Q: What surface does this minibinder cover on its target, an HMA domain-containing protein from Bacillales?

The target sequence is: MKKAALQIEGMSCELCVMSIESALRELGSKGSADLASGTVTVEYDESQQSLEKIKEAIEEHGYKVLQS

The 94-residue starting binder is: SNADADAILAAVRVLVNFYKDRSRAIVEIEREVRRGVRSGEPLEQPLQVLINLFGALIKRIDRSPERGSPEYREYKREAERRLRELKRIRRRLQ

A: It covers a mostly helical face and the adjoining loops, with a nonpolar patch of leucine and cysteines beside more polar and charged ground. The binder's second and third helices lie against it. Every structure and binding outcome here comes from computation, not from measurement.

Q: With the starting design as the incumbent, the best so far, what does the replacement L53V in helix 3 do?

A: Computed binding goes down. Binder L53 rests against target H61, and with valine no reliable bound arrangement emerges. The shorter, beta-branched side chain may fail to reach the histidine ring.

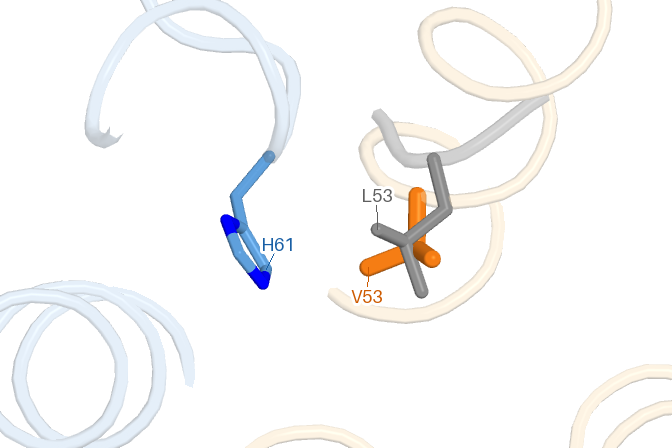
L53V is shown by target H61, with the old side chain gray, the new one orange and target residues blue. Throughout, dashed lines are the polar contacts of just the one model drawn; the discussion ignores those that don't recur across predictions.

Q: What about A25G/N52L/A56P, spanning both helices?

A: The predicted effect is strongly negative. In the incumbent, A25 grazes target S19 and H61, N52 lies against target G62 and Y63 and hydrogen-bonds to the latter, and A56 meets target E60. The variant cannot be placed with confidence. Leucine lacks asparagine's polar group, and glycine and proline both tend to weaken helices, but their effects cannot be separated here.

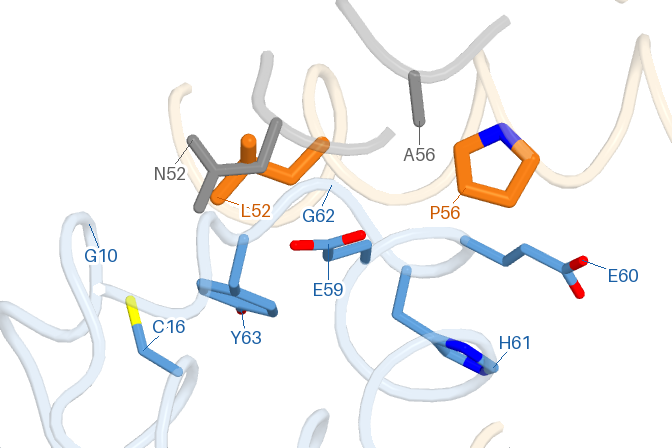
N52L and A56P appear with target residues including E60, G62 and Y63.

Q: How does A25L/E28Y/L53Q fare?

A: It is computed to be highly unfavorable. Binder A25 and E28, the latter just brushing target M18, both grow, while the leucine against target H61 turns polar. Crowding or lost nonpolar contact could be responsible, though there is no dependable complex to inspect.

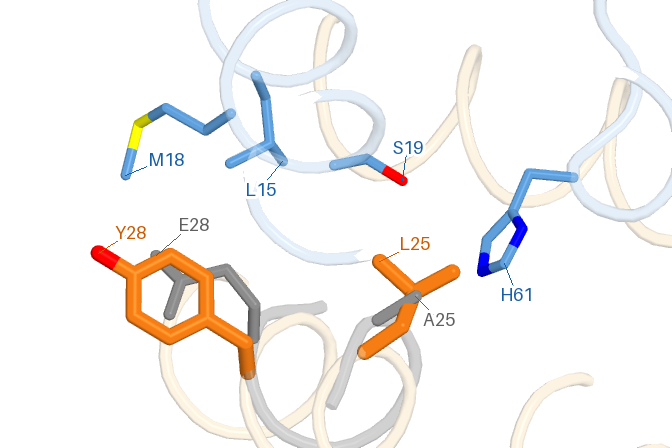
E28Y and A25L are overlaid on the earlier design's pose, near target L15, M18, S19 and H61.

Q: And A56S, in helix 3?

A: The predicted effect is negative. Binder A56 sits against target E60, and serine leaves the binding mode uncertain. Alanine's nonpolar methyl and preference for helices may suit this spot better.

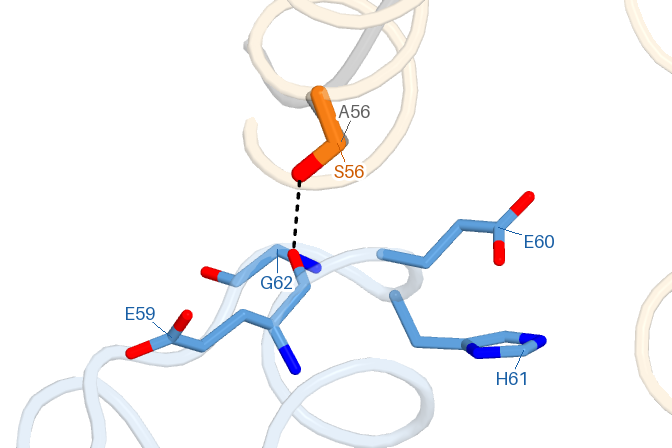
A56S is drawn with target E59, E60, H61 and G62.

Q: What happens with E32T/P46A/Q48E?

A: Computed binding goes down sharply. Binder E32 and P46 both touch target L15, while Q48 skims target S12 and C16. The variant has no convincing placement. Disturbing two neighbors of that leucine is a plausible cause, but no single replacement can be blamed.

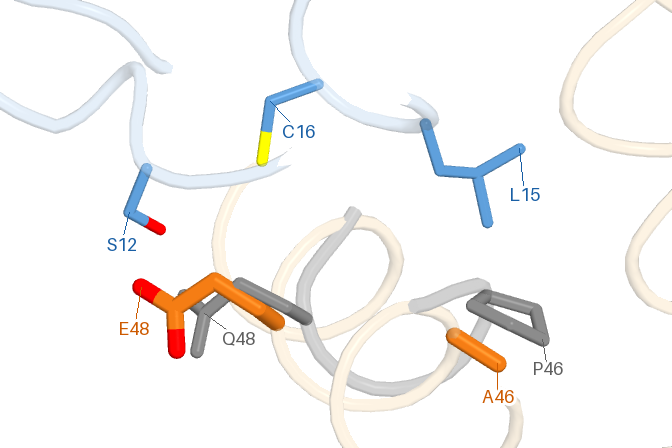
Q48E and P46A are shown near target S12, L15 and C16.

Q: What does Q45G do, early in helix 3?

A: This replacement is computed to be very unfavorable. Binder Q45 lies against target C13 and L15 and hydrogen-bonds to the backbone of target E14 and L15. Glycine has no side chain to do such work, which may be why no clear complex is predicted.

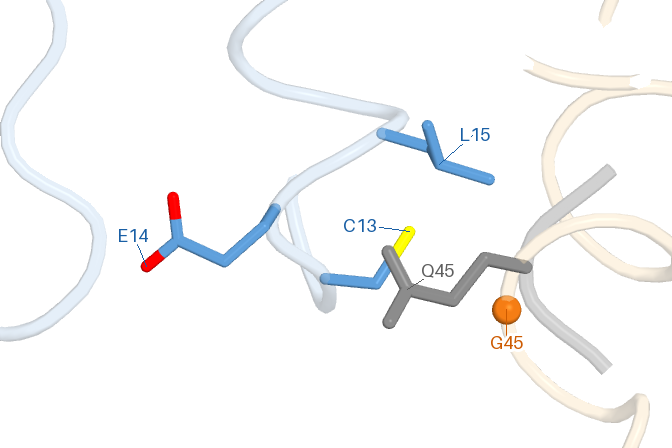
Q45G appears beside target C13, E14 and L15.

Q: And P46F, next door?

A: Computed binding goes far down. Binder P46 nestles against target L15, whereas the phenylalanine variant finds no trustworthy fit. Proline's compact, rigid ring may help shape the start of this helix.

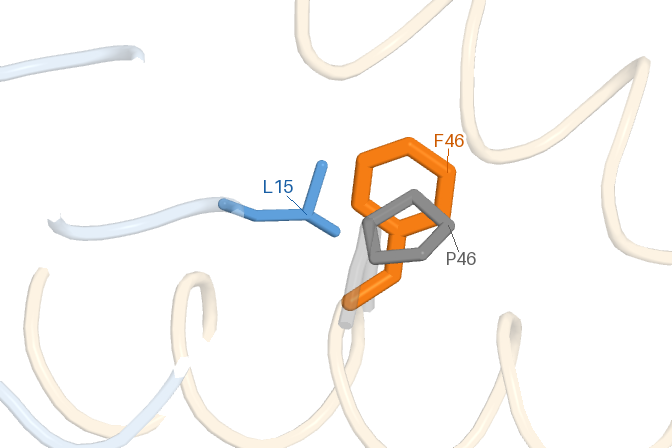
P46F is drawn with target L15.

Q: How about Q45G/P46Y/G55S?

A: The predicted effect is negative. Binder G45 only brushes target C13 and L15, Y46 keeps contact with that leucine, and position 55 has no stable partner before or after. Binder N52 loses its hydrogen bond to target Y63, but binder A25 gains backbone hydrogen bonds to target S22 and E26, and binder E28 a salt bridge to target R25. An aromatic ring can therefore fit at position 46 in this setting. The new helix 2 contacts may explain why the loss is smaller than with Q45G alone.

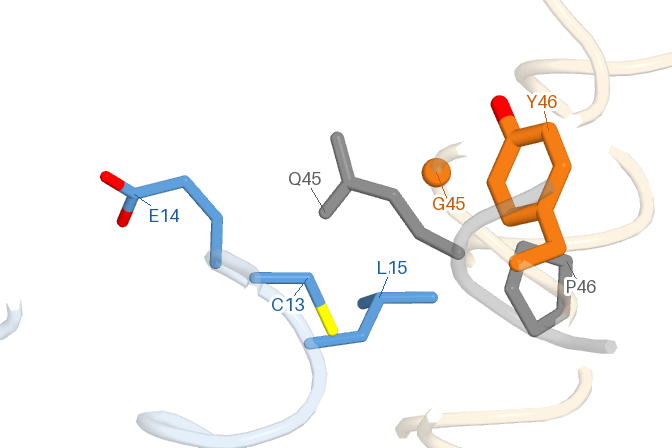
Q45G and P46Y are shown with target C13, E14 and L15.

Q: What comes of L53H?

A: It is computed to be unfavorable. The binder leucine against target H61 becomes a flat, more polar ring, and the docking becomes uncertain. Taken with valine, this suggests that both reach and nonpolar character matter.

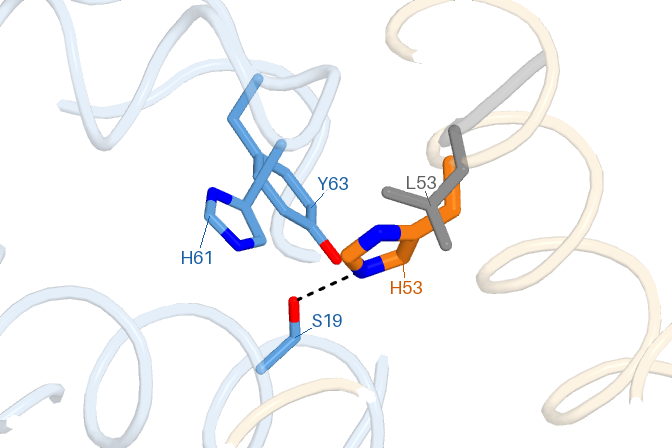
L53H appears with target S19, H61 and Y63.

Q: And Q45M?

A: Computed binding goes down steeply, and no reliable complex remains. Methionine is about as long as glutamine but lacks its amide. Since glycine also does poorly, the hydrogen bonds to the backbone of target E14 and L15 probably matter more than filling space.

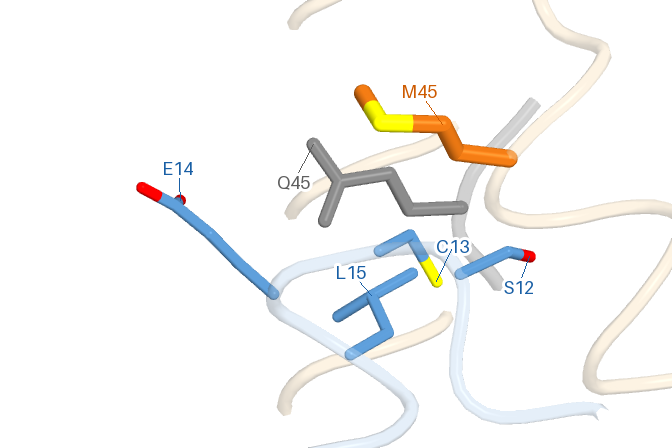
Q45M is drawn beside target S12, C13, E14 and L15.

Q: What does A25S do, in helix 2?

A: The predicted effect is strongly positive, and this variant becomes the incumbent. Where alanine only grazes target S19 and H61, serine settles against target S22 and H61, hydrogen-bonds to target E26 and H61, and adds a backbone hydrogen bond to that glutamate. Nearby, binder S23 gains a hydrogen bond to target E26, and binder E28 gains one to target S22 plus a salt bridge to target R25. A small hydroxyl seems to satisfy this polar patch while letting the helix sit close.

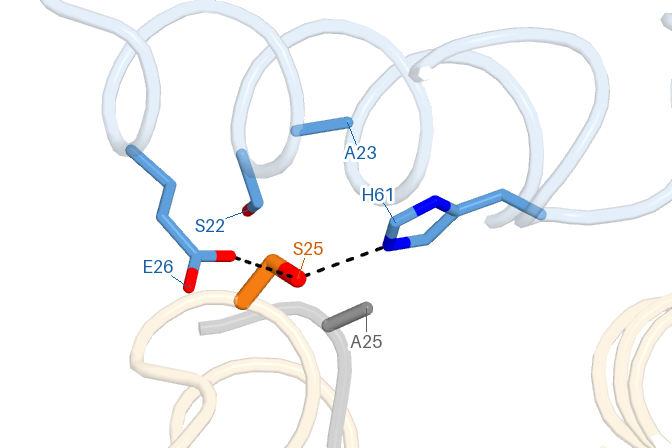
A25S is shown with the old binder laid onto the new pose, by target S22, A23, E26 and H61.

Q: Building on that, what about S25Y?

A: Tyrosine is computed to be highly unfavorable. The serine's network with target S22, E26 and H61 gives way to an undetermined binding mode. Tyrosine also has a hydroxyl, but its ring is probably too bulky.

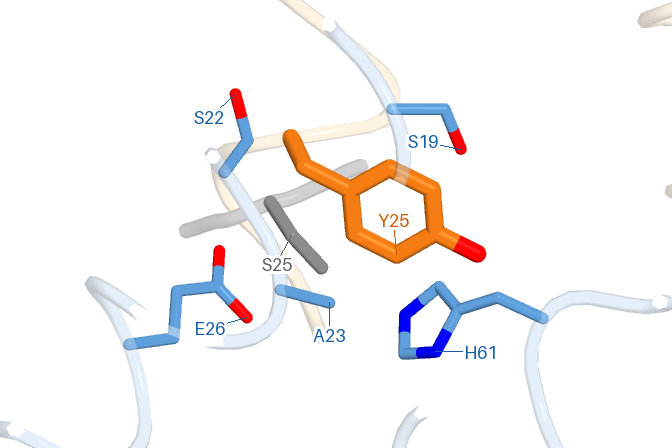
S25Y appears among target S19, S22, A23, E26 and H61.

Q: And I29V, a turn along helix 2?

A: Computed binding is essentially unchanged, so the incumbent keeps I29. Both side chains rest on target M18 and S19, suggesting that the extra carbon is dispensable. Binder S25 shifts its packing from target H61 to E26, and binder E28 loses its hydrogen bond to target S22, at no evident net cost.

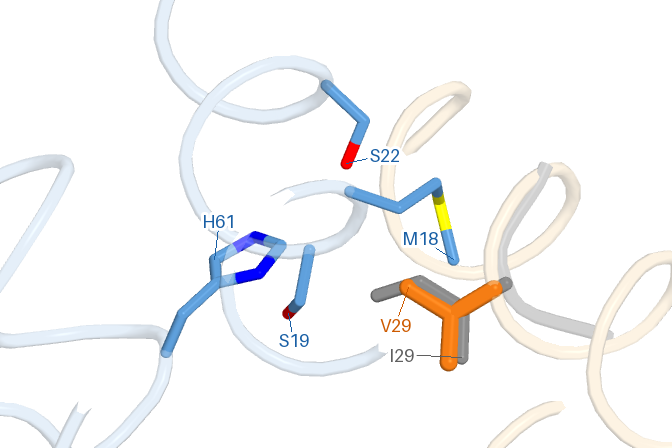
I29V is drawn with target M18, S19, S22 and H61.

Q: How does S25E/E28R/I29W compare?

A: The predicted effect is severely negative, with no credible placement. Glutamate replaces the serine bonded to acidic target E26, arginine replaces the salt-bridge partner of target R25, and tryptophan adds bulk by target M18 and S19. Charge repulsion and crowding are both plausible, but neither is isolated.

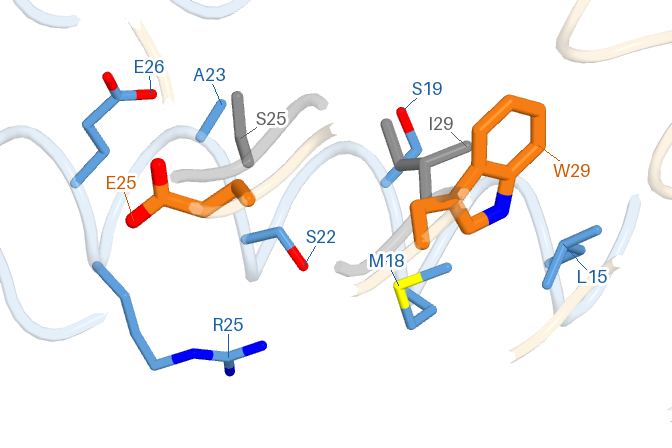
S25E and I29W are overlaid on the earlier design's pose, near target residues including M18, S19, S22 and E26.

Q: What about E30A/R31D/E41A, in helix 2 and the following loop?

A: Computed binding goes up, and all three join S25 in the new incumbent. None of these positions touches the target consistently, before or after. Elsewhere, binder S25 gains a backbone hydrogen bond to target S22 and shifts its packing from target H61 to E26. Binder I26 now meets target H61, while binder S23 loses its hydrogen bond to target E26. The benefit appears indirect, and the contacts do not reveal which replacement causes it.

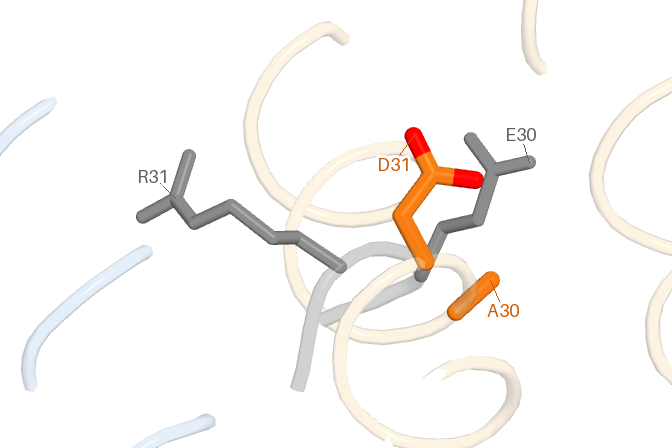
E30A and R31D are shown with no target residue close enough to draw.

Q: What does S25N do on this background?

A: Computed binding goes down a long way. Binder N25 touches target E26 and hydrogen-bonds to the backbone of target S22, but serine's bonds to target E26 and H61 are gone. Binder E28 also loses its bond to target S22, and binder A56 its contact with target E60. Even a modestly larger polar group seems to unseat the helices.

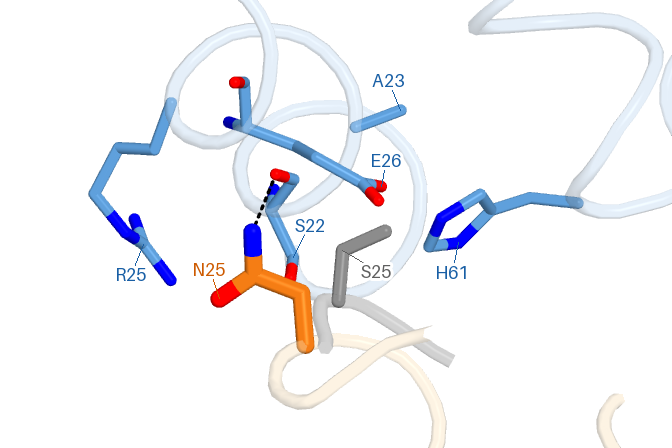
S25N appears with target S22, A23, R25, E26 and H61.

Q: And S23R/P46F/A56H?

A: The combination is computed to be very unfavorable and yields no dependable complex. In the incumbent, loop residue S23 skims target E26, P46 meets target L15, and A56 meets target E60. P46F alone is damaging in the starting design and may be here too, while the shares of the other two are unknown.

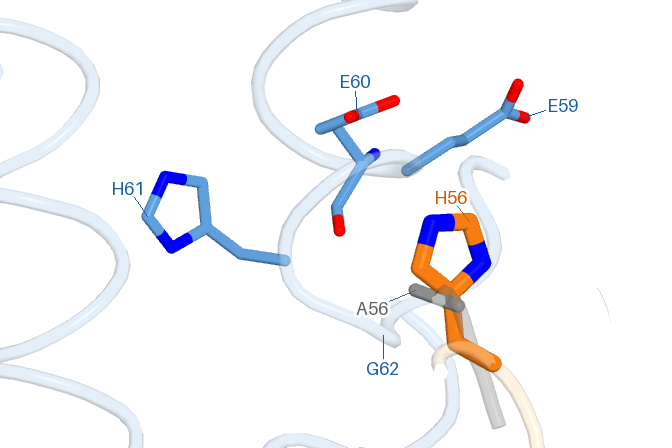
A56H is drawn beside target E59, E60, H61 and G62.

Q: Which design comes out best overall?

A: The one carrying A25S/E30A/R31D/E41A, with a confidently modelled interface and computed binding far above the start.

Its sequence is: SNADADAILAAVRVLVNFYKDRSRSIVEIADEVRRGVRSGAPLEQPLQVLINLFGALIKRIDRSPERGSPEYREYKREAERRLRELKRIRRRLQ

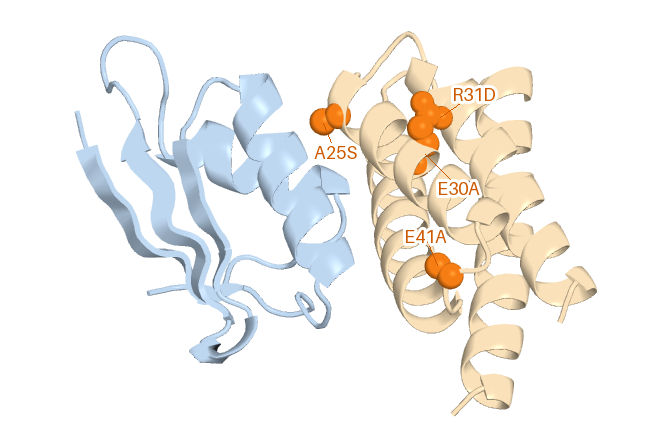
The whole final complex shows the target in pale blue and the binder in pale orange, with the A25S/E30A/R31D/E41A side chains as orange spheres.

Q: So what does this target want from a binder?

A: On helix 2, the predictions favor serine at position 25, small and able to hydrogen-bond to target E26 and H61. Position 29 takes isoleucine or valine against target M18 and S19, and acidic binder E28 pairs with target R25. Binder A30, D31 and A41 help as a group without direct contact.

On helix 3, they favor glutamine at 45 for the backbone around target L15, proline at 46 against that leucine, leucine at 53 on target H61, and alanine at 56 by target E60. The best model also has binder V49 on target L15 and C16, binder N52 bonded to target Y63, and binder R60 paired with target E60, though no variant isolates these or binder E28.

The predictions argue against enlarging binder residue 25, removing the amide at 45, putting phenylalanine at 46, or making 53 shorter or more polar.